Side-chain swaps in a minibinder against a TetR/AcrR regulator

The target is a bacterial TetR/AcrR family transcriptional regulator.

Target sequence: MTKLRADARRNRERLLEVAGEAFASEGLAVQIDEIASRAGVGVGTVYRHFPTKEALFEAVVSGHKRRLIEKARSLFDHEKPGEAFFGFATHIVEASLMNKALADGIAKAGADVPCDENAQQELYDAIGELLSRAQRAGAVRSDVGVADVLALLSGVLLVKRQDAGGDAWRKMMTVVCDGLRAGTARA

Starting binder: SLEELLEEMAEALAEFRRSPVAESVERFREKFAAYLAELRKKRRRLARLRAGGRLEEARALAREIEFAKDLAANAYIQYQFLYPEYRNKERQ

All structures and binding outcomes here are computed predictions, not measurements.

1. Problem: Rate Tyr83Leu, in the binder's third helix, as a change to binding. Solution: Harmful, the model predicts. In the parent, meaning the best design so far, Tyr83 rests against the target's Glu117. The smaller leucine finds no lasting partner, probably for lack of reach, and the swap is dropped.

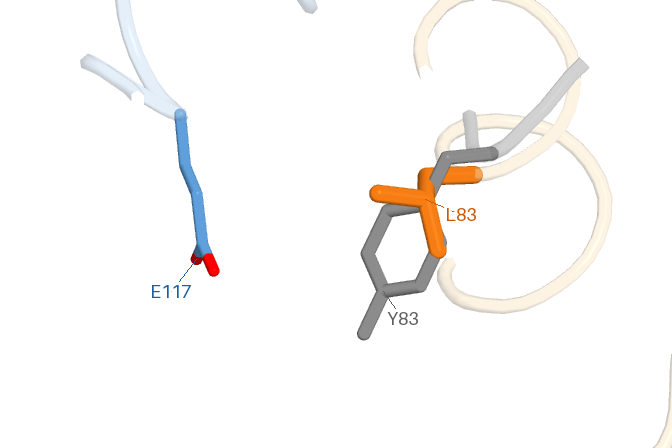
Tyr83Leu beside the target's Glu117, with the old side chain gray, the new one orange and target residues blue. These views use one predicted model apiece and draw its polar contacts as dashes; only those that persist from model to model count as bonds in the text.

2. Problem: Identify the impact of Lys69Arg + Phe81Tyr, both in helix 3. Solution: Predicted binding strength decreases. Arg69 preserves the salt bridge to the target's Asp104, while Tyr81 keeps the target's Leu150 but loses Ser154. A hydroxyl may suit that greasy spot poorly, though either swap could be responsible.

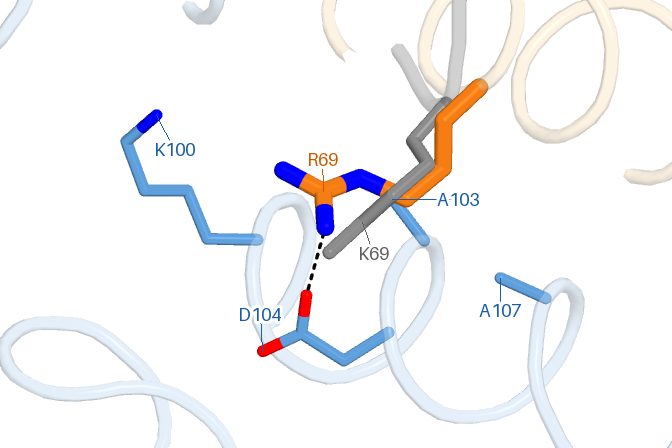
Lys69Arg with the target's Lys100, Ala103, Asp104 and Ala107.

3. Problem: How does Glu85Gln look for binding? Solution: Poor; modelled binding deteriorates. Both side chains lie against the target's Tyr124 from helix 3, but only glutamate hydrogen-bonds to it. A charged carboxylate is a better acceptor than an amide, which may explain the loss.

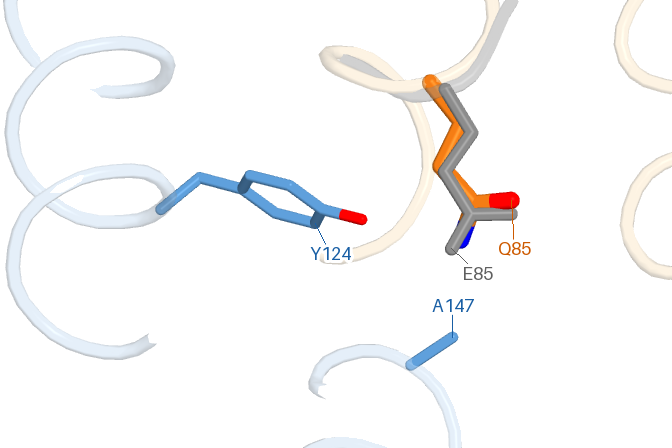
Glu85Gln with the target's Tyr124 and Ala147.

4. Problem: Is the Pro84Tyr variant a stronger binder? Solution: No, it is predicted to be weaker. Pro84 nestles among the target's Gln120, Gln121 and Tyr124, whereas tyrosine only grazes Gln121. Its ring seems too large for this niche.

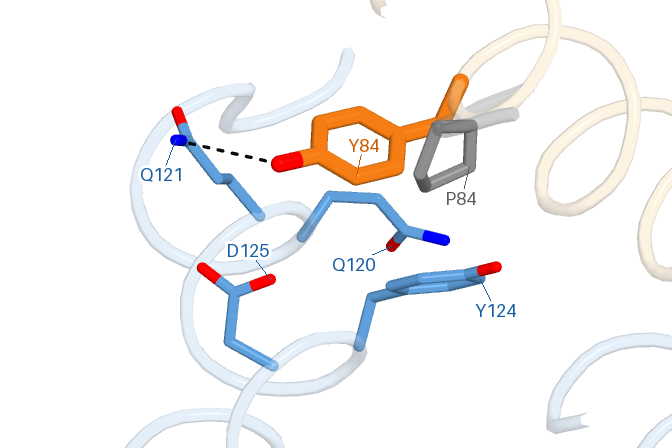
Pro84Tyr with the target's Gln120, Gln121, Tyr124 and Asp125.

5. Problem: Could Phe81Ile weaken the interaction? Solution: Yes, the model expects it to. Isoleucine retains the target's Leu150 but loses Ser154, and the binder's Asn74 and Tyr76 also shed contacts. Hydrophobicity alone appears insufficient here; the shape of the phenyl ring probably matters.

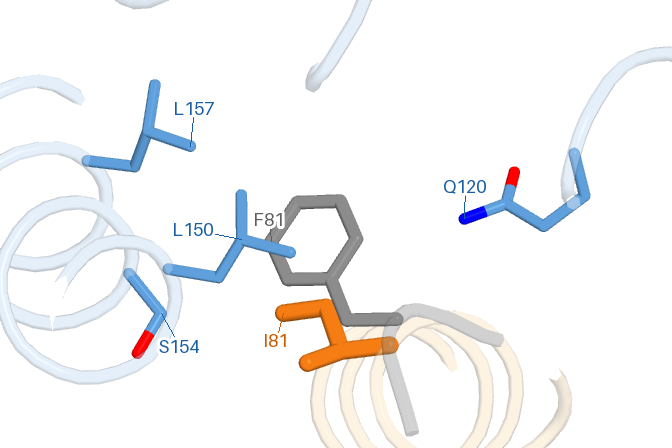
Phe81Ile with the target's Gln120, Leu150, Ser154 and Leu157.

6. Problem: Where does Arg43Ile, in helix 2, stand relative to the parent? Solution: Ahead in predicted binding, and it becomes the new parent. Neither side chain holds a steady contact with the target. However, the binder's Arg40 now hydrogen-bonds to the target backbone at Ala107 and Lys108, while its Arg29 loses a salt bridge to Asp112. The benefit seems indirect, perhaps a resettling of the helix.

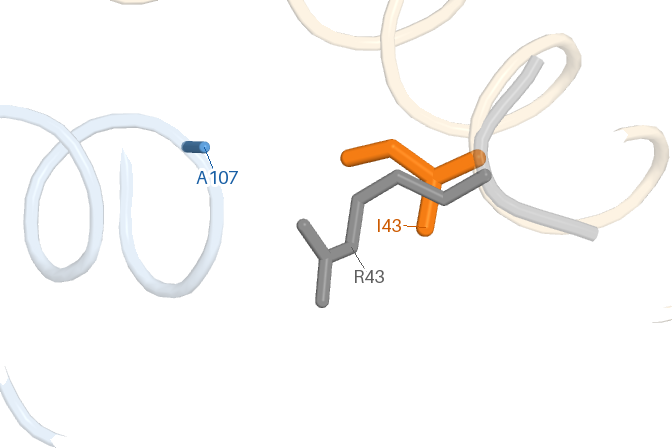
Arg43Ile with the target's Ala107.

7. Problem: Rate Asp70Leu + Asn74Glu, a turn apart in helix 3. Solution: Very harmful, by prediction. Leu70 cannot make aspartate's salt bridge to the target's Arg161. Glu74 takes over that pairing but gives up asparagine's contacts with the target's Met98, Ser154 and Leu158. Moving the charge apparently fails to compensate, although neither swap is tested alone.

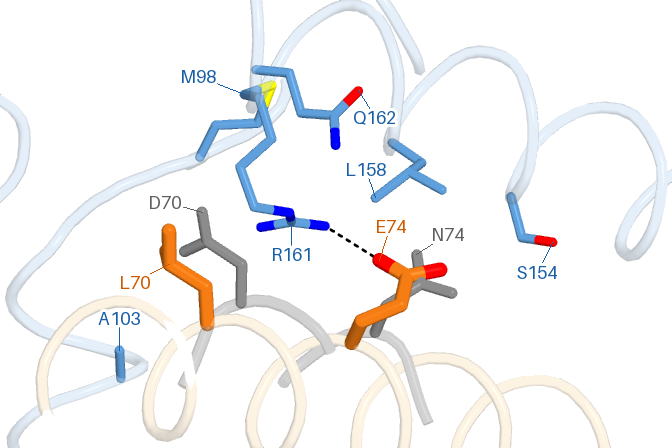
Asp70Leu + Asn74Glu with the target's Met98, Ala103, Ser154, Leu158, Arg161 and Gln162.

8. Problem: Identify the impact of Leu71Pro + Phe81Asn. Solution: Predicted binding strength falls sharply, and the model cannot place the binder reliably. Leu71 only brushes the target's Leu158, but proline there could disrupt helix 3. Asparagine also removes the ring that meets the target's Leu150 and Ser154. Either or both may be to blame.

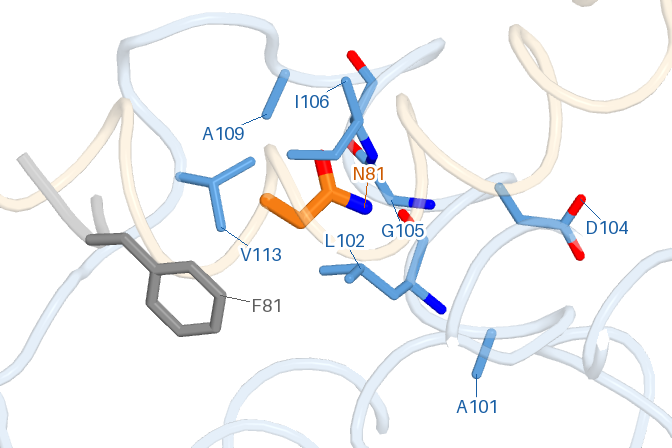
Phe81Asn, with the variant laid onto the parent's pose, and the target's Ala101, Leu102, Asp104, Gly105, Ile106, Ala109 and Val113.

9. Problem: How does Asn74Met + Pro84Val look for binding? Solution: Promising; predicted binding improves, and both swaps enter the parent. Met74 trades a hydrogen bond to the backbone of the target's Ser154 for nonpolar contact with that residue, and keeps Leu158. Val84 fills proline's niche with the same partners. New salt bridges join the binder's Arg17 and Glu66 to the target's Asp148 and Arg161, respectively. The credit belongs to the pair.

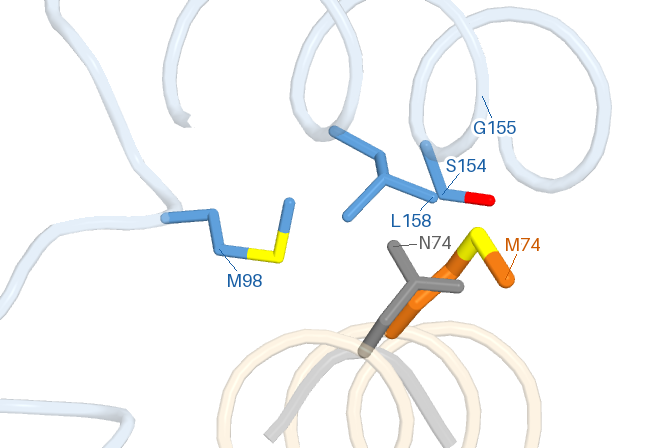
Asn74Met with the target's Met98, Ser154, Gly155 and Leu158.

10. Problem: Is Leu39Ser + Ile77Met a stronger binder? Solution: No, it is predicted to be much weaker. Ser39, in helix 2, loses leucine's faint touch on the target's Ala107. Met77, in helix 3, abandons the target's Leu102 for Ser154 and Leu157. That shift may unseat the helix, or serine may loosen the binder's own fold.

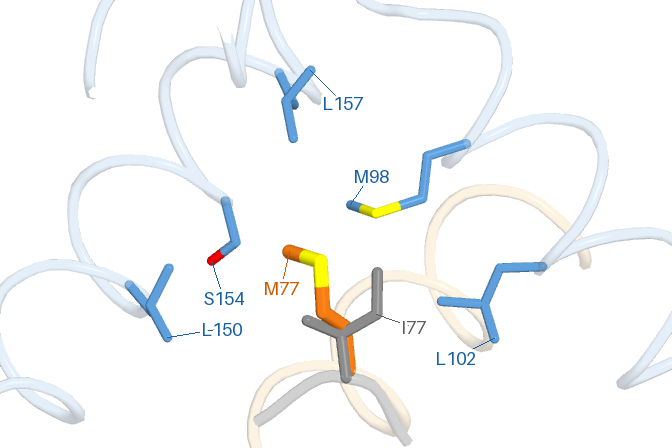
Ile77Met with the target's Met98, Leu102, Leu150, Ser154 and Leu157.

11. Problem: Could Leu36Ile, in helix 2, weaken the interaction? Solution: Unlikely; predicted binding stays similar, so the parent keeps leucine. Isoleucine still covers the target's Ile106 and Gly110, and adds Ala107. This nonpolar patch seems to accept either isomer.

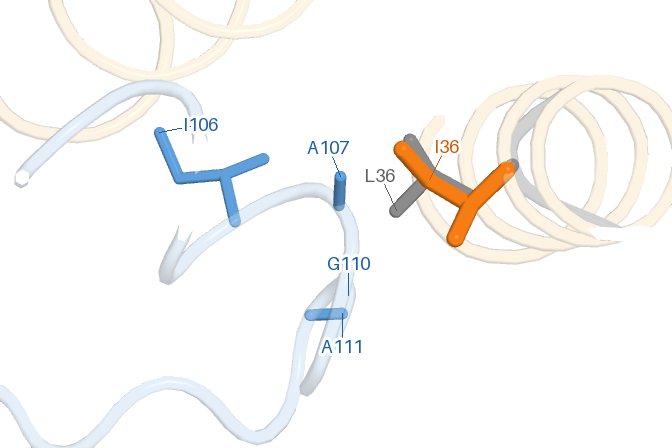
Leu36Ile with the target's Ile106, Ala107, Gly110 and Ala111.

12. Problem: Where does Leu36Tyr + Arg87Glu stand relative to the parent? Solution: Behind it in predicted binding. Tyr36 meets the target's Ile106 and Ala107 but loses Gly110. Glu87, late in helix 3, forfeits arginine's salt bridge to the target's Glu117. Added bulk or an unfavorable negative charge could each contribute.

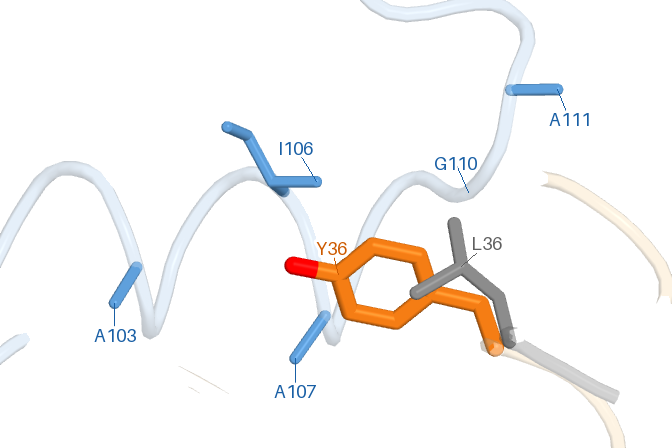
Leu36Tyr with the target's Ala103, Ile106, Ala107, Gly110 and Ala111.

13. Problem: Rate Ala73Met + Met74Phe, in the middle of helix 3. Solution: Very harmful, the model predicts. Met73 extends beyond alanine's partners, the target's Met98 and Ala103, to Leu102, Ile106 and Arg161, while Phe74 keeps Ser154 and Leu158. Yet the binder's Arg17 and Glu66 lose salt bridges. The combined bulk may wedge the proteins apart, so extra contacts need not mean a better fit.

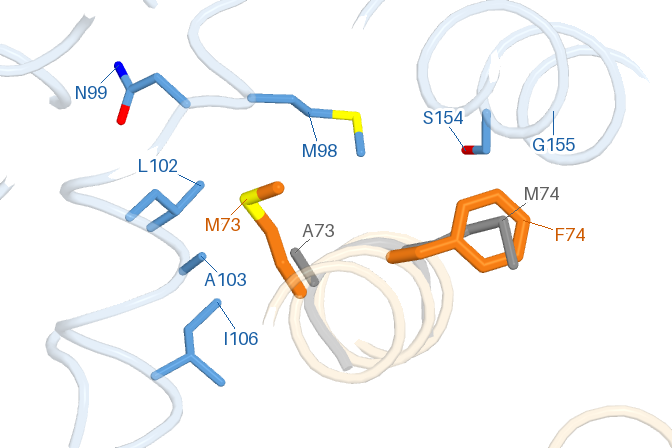
Ala73Met + Met74Phe with the target's Met98, Asn99, Leu102, Ala103, Ile106, Ser154 and Gly155.

14. Problem: Identify the impact of Gln80Arg, in helix 3. Solution: Predicted binding is essentially unaffected, and the parent stands. Arginine leaves the target's Gln120 to touch Cys115 and form a salt bridge with Glu117. The binder's Glu85 and Asn88 lose hydrogen bonds, perhaps cancelling any gain.

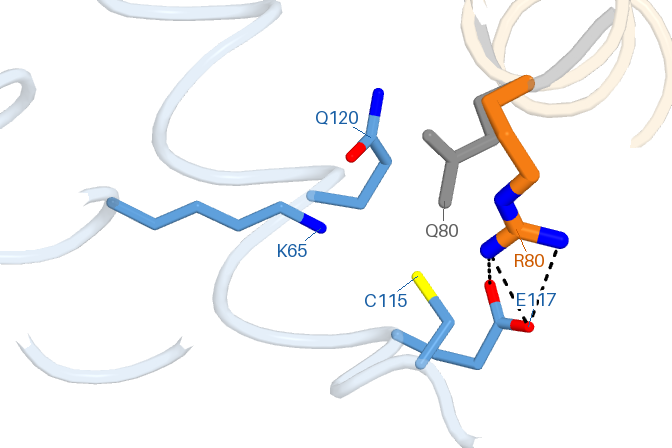
Gln80Arg with the target's Lys65, Cys115, Glu117 and Gln120.

15. Problem: How does Arg40Gln look for binding? Solution: Unremarkable; modelled binding hardly changes, and arginine stays. Glutamine makes the same hydrogen bonds to the target backbone at Ala107 and Lys108. This suggests that a donor serves here with or without a charge.

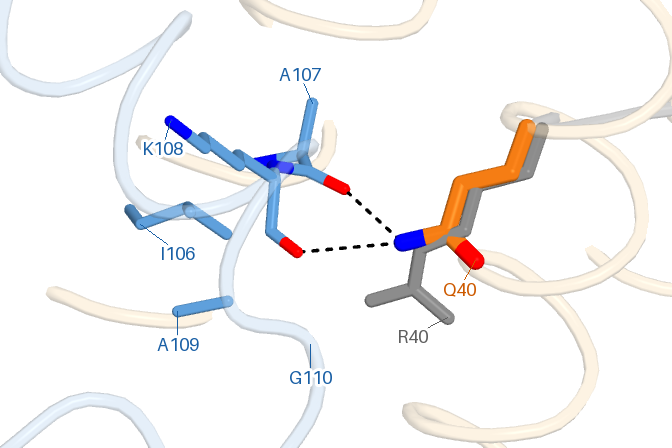
Arg40Gln with the target's Ile106, Ala107, Lys108, Ala109 and Gly110.

16. Problem: Is the Arg87Met variant a stronger binder? Solution: No, it is expected to bind about as well, and is not kept. The salt bridge to the target's Glu117 disappears with nothing in its place. That pairing seems to be worth little, as is common where water competes for the charges.

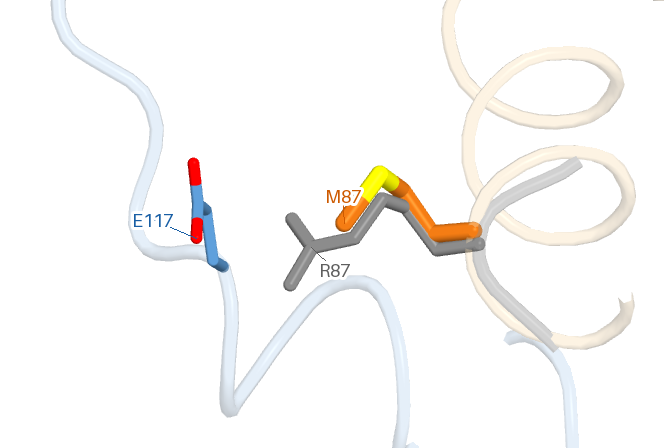
Arg87Met with the target's Glu117.

17. Problem: Could Val84Ile weaken the interaction? Solution: Yes, it is predicted to. Isoleucine still touches the target's Gln120, Gln121 and Tyr124. However, the binder's Phe81 loses the target's Ile127 and Val146, and the binder's Leu82 loses Ala147. The extra carbon may prop this end of the helix away from the surface.

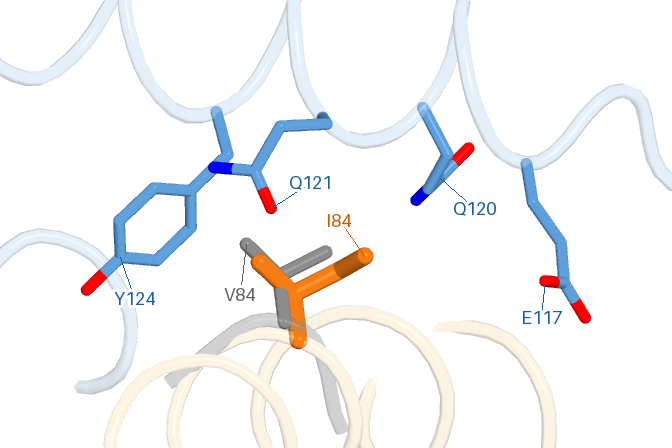
Val84Ile with the target's Glu117, Gln120, Gln121 and Tyr124.

18. Problem: Where does Arg17Glu + Arg87Lys stand relative to the parent? Solution: Behind it in predicted binding, so the parent remains. In helix 1, Glu17 replaces a salt bridge to the target's Asp148 with a meeting of like charges. Lys87 loses the target's Glu117, but methionine loses it too at no clear cost, making position 17 the likelier cause.

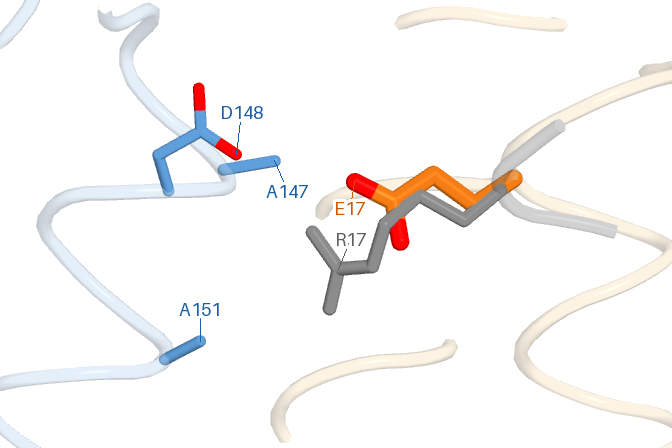
Arg17Glu with the target's Ala147, Asp148 and Ala151.

The best design comes from trial 9 and carries Arg43Ile + Asn74Met + Pro84Val. It is predicted to bind far better than the starting binder, with a confidently modelled interface.

Final binder: SLEELLEEMAEALAEFRRSPVAESVERFREKFAAYLAELRKKIRRLARLRAGGRLEEARALAREIEFAKDLAAMAYIQYQFLYVEYRNKERQ

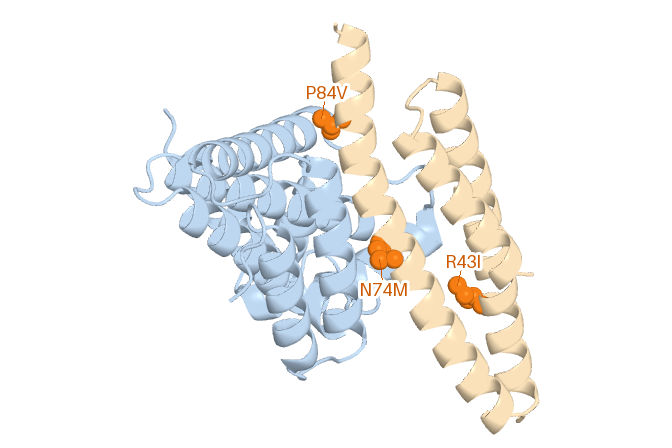
The whole final complex, with the target pale blue, the binder pale orange and side chains that differ from the start as orange spheres.

The predictions favor a binder whose third helix fits the target closely, with carefully sized side chains. Phenylalanine suits position 81, among the target's Leu123, Tyr124, Ile127, Val146 and Leu150. Position 84 favors something compact, such as valine, beside the target's Gln120, Gln121 and Tyr124. On evidence from paired swaps, the preferred center is a small Ala73, a flexible Met74 against the target's Ser154 and Leu158, and a branched Ile77 against its Leu102. In helix 2, leucine or isoleucine at 36 covers the target's Ile106, a hydrogen-bond donor at 40 reaches the target backbone, and isoleucine at 43 seems to help indirectly.

Among polar contacts, the clearest preference is for glutamate at 85, bonded to the target's Tyr124. The best design also pairs its Arg17 with the target's Asp148, its Lys69 with Asp104, and its Glu66 and Asp70 with Arg161. Salt bridges to the target's Glu117 appear optional. The predictions argue against leucine in place of Tyr83, isoleucine or tyrosine at 84, replacing Phe81 and enlarging 73 and 74 together, and less directly against proline at 71 and a negative charge facing the target's Asp148.